# Tuning a minibinder for virulence-associated protein A

On virulence-associated protein A from Dichelobacter nodosus, helices and a loop near the N terminus form a largely hydrophobic patch with polar and charged edges. Our 79-residue minibinder covers this surface with its second and third helices.

Target sequence: MAKMKNPPHPGLMLKVMYLEPLGLNITETAEKLDMPRSALSEIVNAKRAISPEVAVKLEKAFPKHSASFWLRAQAGYALSRVNPHCADKVKPIKTSPLMESV

Starting binder: SREEDKKIIESMLSFFKKLKSIYEKQLSQGEPSMATTIDTASTAINFLEKELKKKEYDIEIIIQKANAFLYALILLTNQ

Predicted complex (target, then binder):
């Protein structure tokens, strides 16, 4: 099919995997997740990241997908948004094999 | 055109059905983590089958949603 160069925001994944098949709207889903409607709306519309707290709530409500699944999806999206040159001046730091001082 | 869009939807549908068949084979070989992956592929297939029956296609949105299902499958099968 296609290489996943631009991973989707995990909010879209939540929408297509759960909200749409189950006929859940934002208002009732936010209530069931015990979170503000505006926060959920922003997540579904790719305006807000899924936090670890929200990921735990999603796992509880939708046990087939773990909190780790949601956080990995969020990390993939966030990483895809990073400037590819942001670390061009960063070099590896040499470390001691036994211990590294603070 | 609708006919071109229909072929795109049918191609994506065929692709997810092939993936599901692969996951079902892995499940029969004792990989219990595949149950969630199979369910996710089934949800994608159901979505595309429903879209295919519609009179009009919003193909850009359909592709966007299909890609979201694909990424979910990649995450589930990566390691």
């Amino acid at each position: 099919m296609a290489k996943m160069k631009n991973p989707p925001h995990p909010g879209l994944m939540l929408k297509v995997m759960y909200l749409e098949p189950l006929g859940l709207n934002i208002t009732e889903t936010a209530e069931k997740l015990d979170m503000p409607r505006s926060a959920l709306s922003e997540i579904v519309n790719a305006k807000r990241a899924i936090s670890p707290e929200v990921a735990v709530k999603l796992e509880k409500a939708f046990p087939k997908h773990s909190a780790s699944f949601w956080l990995r999806a969020q990390a993939g999206y966030a990483l895809s948004r990073v400037n590819p040159h942001c670390a061009d001046k960063v070099k590896p730091i040499k470390t001691s094999p036994l211990m590294e001082s603070v | 055109s609708r006919e071109e869009d229909k072929k795109i939807i049918e191609s994506m549908l065929s692709f997810f059905k092939k993936l599901k068949s692969i996951y079902e084979k892995q499940l029969s070989q004792g990989e219990p983590s595949m149950a969630t992956t199979i369910d996710t592929a089934s949800t994608a297939i159901n979505f595309l089958e429903k879209e295919l029956k519609k009179k009009e296609y919003d193909i850009e949105i359909i592709i966007q949603k299909a890609n979201a299902f694909l990424y979910a499958l990649i995450l589930l099968t990566n390691q």

From binder helix 3, Ala68, Phe69, Tyr71, Ala72, Leu75 and Leu76 meet a patch that includes target Pro8, Leu12, Met13, Val16, Met17 and Phe69. At the edges, binder Lys65 and Asp39 form salt bridges with target Glu20 and Lys64, respectively.

Each step mutates the parent sequence, meaning the best design so far. Every structure, gain, loss and tie described here is computed rather than measured.

## 1. K65Y and F69I

Problem: What do K65Y and F69I do in binder helix 3?

Solution: Predicted affinity falls, so the parent stays. Binder Tyr65 hydrogen-bonds to target Lys15 and Glu20 but gives up the salt bridge, while the smaller Ile69 keeps target Val16 and loses Met17. Either loss could be responsible.

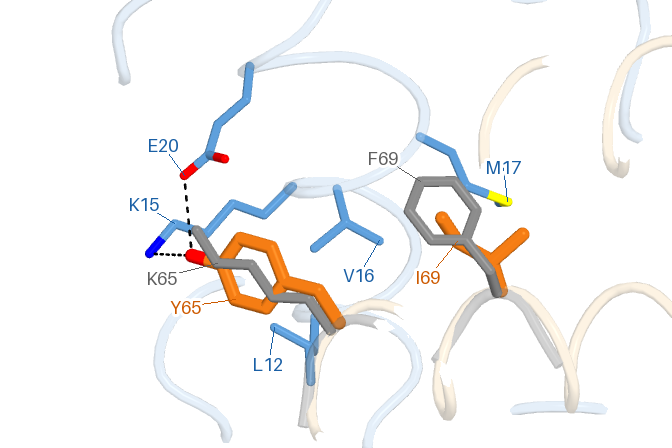
K65Y and F69I near target Lys15, Val16, Met17 and Glu20, with old side chains gray, new ones orange and target residues blue. Each close-up shows one of several predicted models, with close polar atoms joined by dashes; the discussion ignores those that don't recur across predictions.

## 2. M12I, T36W, K65L and A68V

Problem: How do M12I, T36W, K65L and A68V, spread over all three helices, fare?

Solution: The set is computed to be unfavorable and is dropped. Binder Val68 adds contact with target Val16 and Met17, but uncharged Leu65 cannot pair with target Glu20, and Trp36 loses target His65. Binder position 12 stays off the interface. The losses at the edges may outweigh the extra central packing.

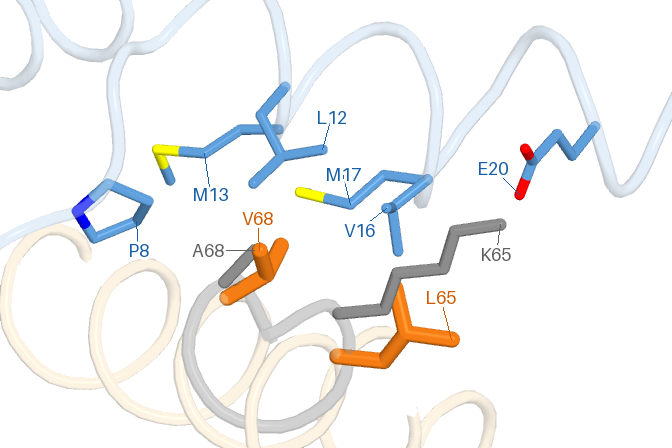
A68V and K65L with target Leu12, Met13, Val16, Met17 and Glu20.

## 3. F15G and K17E

Problem: What happens when F15G removes a ring and K17E reverses a charge in helix 1?

Solution: The design is predicted to bind more tightly and becomes the parent sequence. Neither position has a lasting contact with the target before or after, so the contacts do not explain the gain.

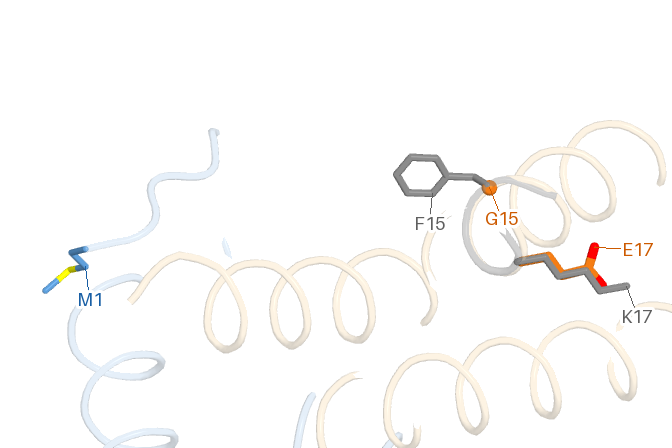
F15G and K17E with target Met1.

## 4. S11E, T43I, K65Y and A68T

Problem: Do S11E, T43I, K65Y and A68T shift the prediction?

Solution: Predicted affinity is about the same, and the parent is kept. Binder Tyr65 replaces the salt bridge to target Glu20 with a hydrogen bond, and Thr68 extends to target Val16. Binder Ile43 only grazes target Pro21, where threonine rested, along with Val16 and Met17; Glu11 brushes target Met1. Gains and losses may cancel.

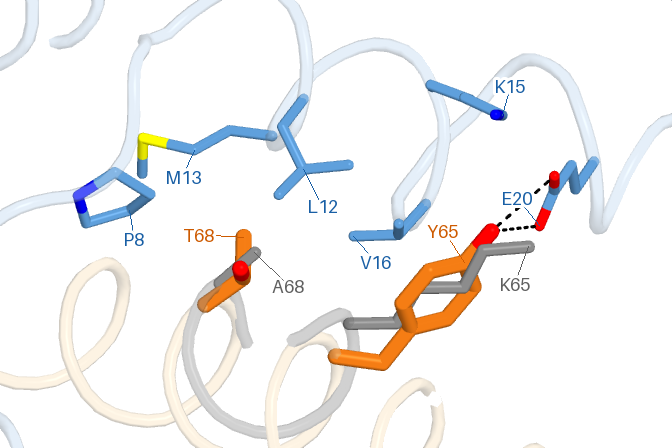
A68T and K65Y with target Pro8, Leu12, Met13, Val16 and Glu20.

## 5. T36N, N67L, A68R and A72V

Problem: What follows from T36N in helix 2 with N67L, A68R and A72V in helix 3?

Solution: The predicted effect is strongly negative, and the set is discarded. The binder can no longer be placed reliably. In the parent, Ala68 faces target Pro8, Leu12 and Met13, and Ala72 faces target Met17 and Phe69. A long, charged arginine plausibly fits this greasy surface poorly, though no mutation is tested alone.

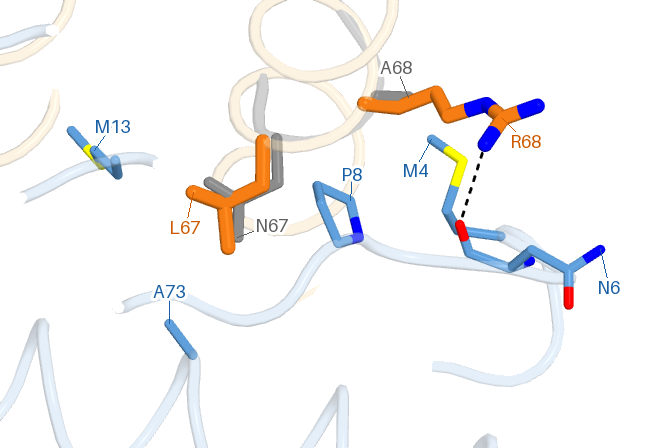
A68R and N67L, with the old binder laid onto the new pose, near target Met4, Pro8 and Met13.

## 6. A66T and Y71W

Problem: How does helix 3 respond to A66T and Y71W?

Solution: The pair is computed to be neutral and is not kept. Binder Trp71 retains target Met4, Pro7 and Pro8, trading Met13 and Ala73 for Asn6. Binder Asn67 gains hydrogen bonds to the target backbone at Lys3 and Asn6, perhaps compensating. Binder position 66 remains out of contact.

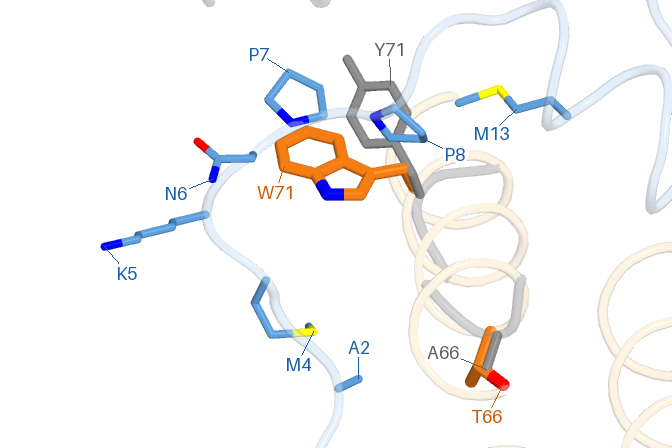
Y71W and A66T with target Met4, Asn6, Pro7, Pro8 and Met13.

## 7. D5T and N78S

Problem: What about D5T and N78S, at opposite ends of the binder?

Solution: Predicted affinity holds level, so the parent stands. Binder position 5 is off the interface, and the shorter Ser78 merely swaps a faint touch on target Ala2 for one on Arg72.

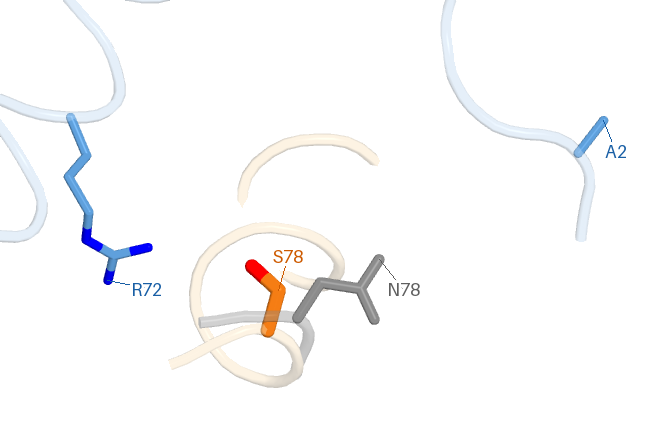
N78S with target Ala2 and Arg72.

## 8. E17K and E49K

Problem: Do the charge reversals E17K and E49K, in helices 1 and 2, matter?

Solution: The predicted effect is neutral, and neither is adopted. Neither site engages the target with either charge. Restoring binder Lys17 at no evident cost hints that F15G matters more in step 3, although E49K clouds the comparison.

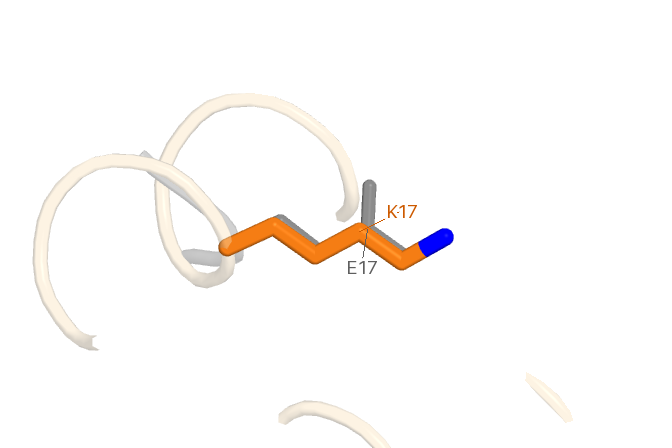
E17K, with no target residue close enough to draw.

## 9. N67F and Y71W

Problem: What do the aromatic mutations N67F and Y71W do in helix 3?

Solution: Predicted affinity falls sharply, and the parent remains. No dependable binding arrangement emerges. In the parent, Asn67 and Tyr71 both lie against target Met4. Since Trp71 is tolerated in step 6, suspicion falls on Phe67 or the pairing: two large rings may crowd the target loop, and phenylalanine cannot make asparagine's side-chain hydrogen bonds.

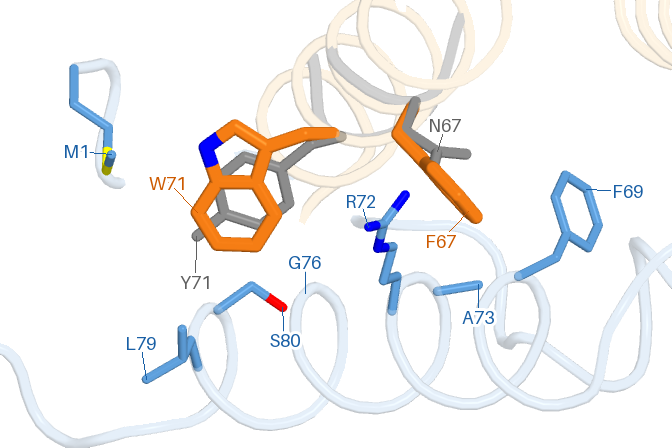
Y71W and N67F, with the old binder laid onto the new pose, near target Phe69, Arg72, Ala73 and Gly76.

## 10. K6R, I61E, Q64R and N78S

Problem: Where do K6R, I61E, Q64R and N78S take the design?

Solution: It is predicted to bind about as tightly as the parent, which stays. Binder Ser78 now hydrogen-bonds to target Arg72, and Arg64 leans on target Leu12 as glutamine does. Binder positions 6 and 61 make no lasting contact. The new hydrogen bond may be worth little where water competes for it.

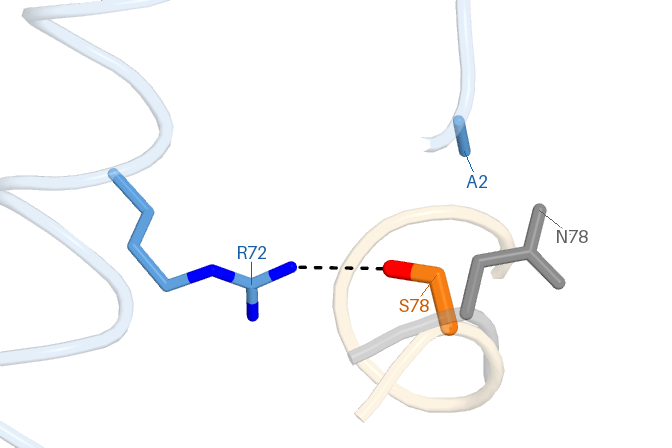
N78S beside target Ala2 and Arg72.

## 11. I63N, A68V, Y71Q and I74V

Problem: How does reshaping helix 3 with I63N, A68V, Y71Q and I74V turn out?

Solution: The computed result is a tie, so nothing carries forward. Binder Val68 adds target Val16 and Met17, while Gln71, lacking a ring, loses target Met4 and Ala73. Binder Asn63 and Val74 contribute little or no contact, and Thr36 and Thr40 let go of target His65. Central packing may help offset these losses.

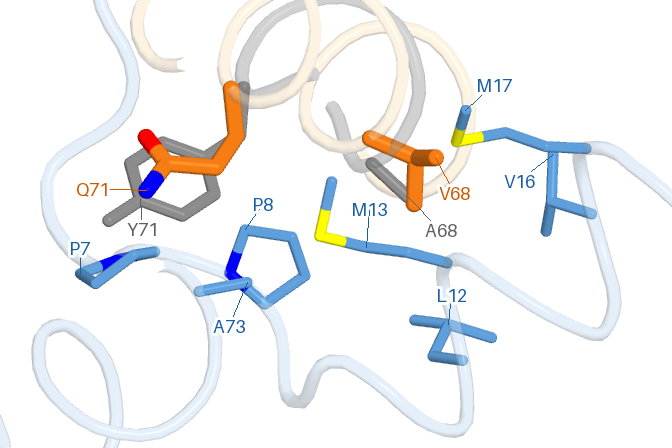
Y71Q and A68V with target Pro7, Pro8, Met13, Val16, Met17 and Ala73.

## 12. A68V and L75I

Problem: What comes of pairing A68V with L75I in helix 3?

Solution: Predicted affinity hardly moves, and the parent is retained. Binder Val68 again reaches target Val16 and Met17. Ile75 preserves leucine's contacts, including the backbone hydrogen bond to target Arg72, but binder Thr36 loses target Lys64 and His65. More contact in one place need not improve the whole.

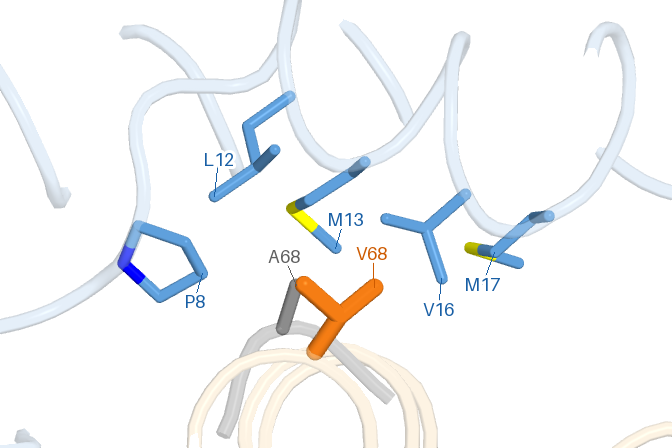
A68V with target Pro8, Leu12, Met13, Val16 and Met17.

## 13. K6R, Q26K, T43V and K55P

Problem: What is the effect of K6R and Q26K in helix 1, T43V in helix 2 and K55P in a loop?

Solution: The set is computed to be favorable, and all four join the parent sequence. Of these, only binder position 43 meets the target: threonine rests on target Pro21, whereas valine lightly touches Val16, Met17 and Pro21. Binder Leu70 also picks up target Met4. Replacing a hydroxyl with a methyl may suit this nonpolar spot, and proline may stiffen the loop, but the credit cannot be divided.

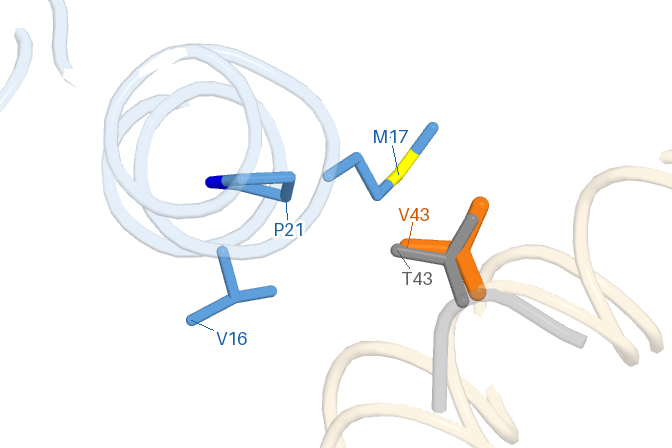
T43V with target Val16, Met17 and Pro21.

## 14. T37H, T40I, N67Q and F69L

Problem: How do T37H and T40I in helix 2 combine with N67Q and F69L in helix 3?

Solution: The variant is predicted to bind more weakly and is set aside. Binder Ile40 touches target Met17 and His65 but lacks the hydroxyl that hydrogen-bonds to His65. Binder Thr36 also loses His65 and a hydrogen bond to the backbone of target Lys64. Binder Gln67 and Leu69 keep their predecessors' partners and His37 has none, so the polar edge is a plausible source of the decline.

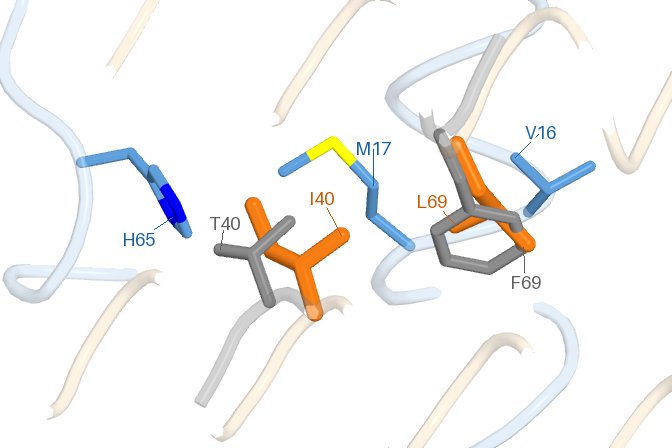
F69L and T40I with target Val16, Met17 and His65.

## 15. Y57Q and N78S

Problem: What do the loop mutations Y57Q and N78S bring?

Solution: Predicted affinity rises slightly, and both are kept. Binder Ser78 settles against target Ala2, which the parent's asparagine does not steadily reach. Binder Ile74 also meets Ala2, and Gln79 meets target Arg72. Binder position 57 stays out of contact, yet earlier sets containing N78S are neutral, so serine cannot take sole credit.

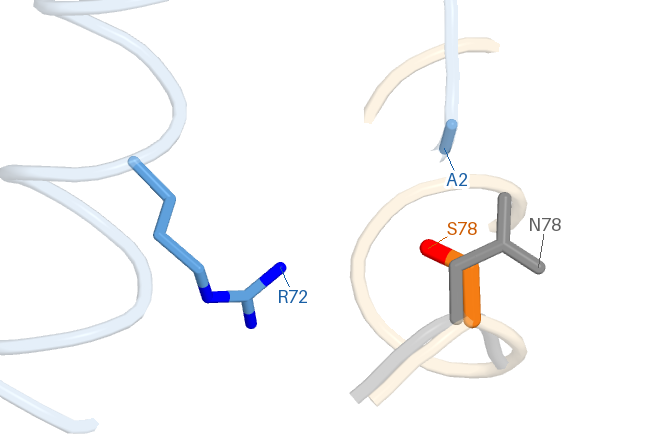
N78S near target Ala2 and Arg72.

## 16. I22E and S28A

Problem: Do I22E and S28A in helix 1 make a difference?

Solution: Their predicted effect is negligible, leaving the parent in place. Neither site holds a target contact before or after, and the interface changes only near the binder's C terminus.

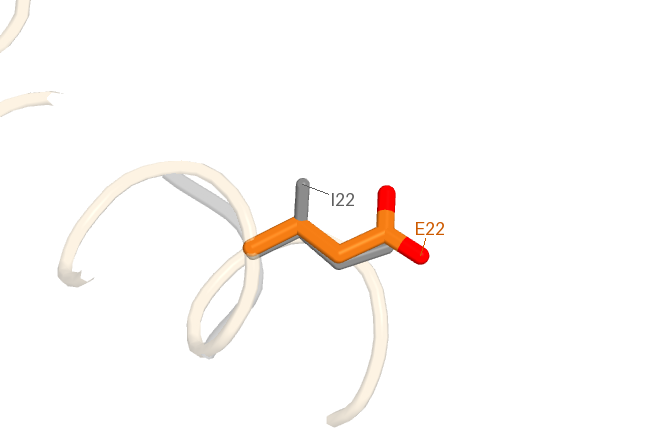
I22E, with no target residue near enough to show.

## 17. E49K and I61E

Problem: What results from E49K in helix 2 and I61E in helix 3?

Solution: The pair is computed to be neutral and is left out. Both positions remain off the interface, so the new charges find no steady partner on the target.

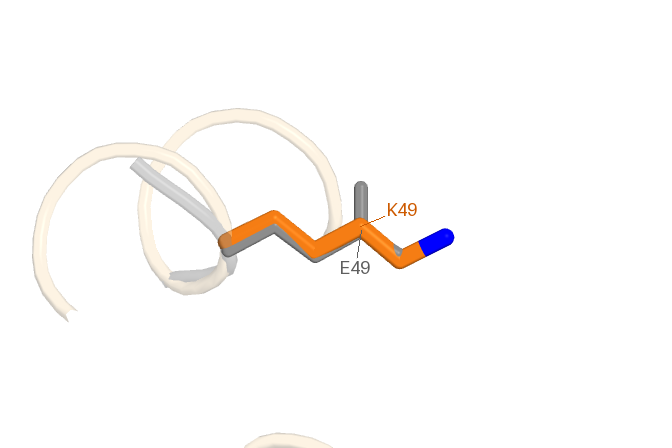
E49K, with no target residue within drawing range.

## What this target wants

The best design comes from step 15. It carries K6R, F15G, K17E, Q26K, T43V, K55P, Y57Q and N78S, and is predicted to bind far more tightly than the start.

Final sequence: SREEDRKIIESMLSGFEKLKSIYEKKLSQGEPSMATTIDTASVAINFLEKELKKPEQDIEIIIQKANAFLYALILLTSQ

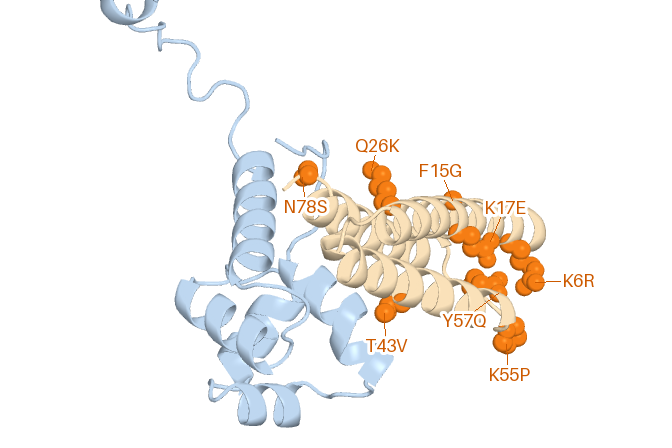
The final complex, with the target pale blue, the binder pale orange and side chains that differ from the start as orange spheres.

The predictions favor preserving the hydrophobic face of binder helix 3. Small side chains at 68 and 72 sit against target Met13 and Met17, flanked by Phe69 over target Val16, Tyr71 on target Pro7 and Pro8, and Leu75 and Leu76 on target Phe69. There is some latitude: valine or threonine at binder position 68, tryptophan or glutamine at 71, and isoleucine at 75 all appear in neutral sets.

At the edges, the predictions favor polar partners: binder Lys65 for target Glu20, Asp39 for target Lys64, and Thr36 and Thr40 for target His65. Sets that replace Lys65 or Thr40 never improve on their parent, although losing either interaction is sometimes tolerated.

The combinations most worth avoiding put a bulky hydrophobic residue at binder position 67 alongside other enlargements, such as Arg68 or Trp71. The predicted gains come from sets that leave the central face intact and mostly change residues outside the interface, for reasons the contacts only partly reveal.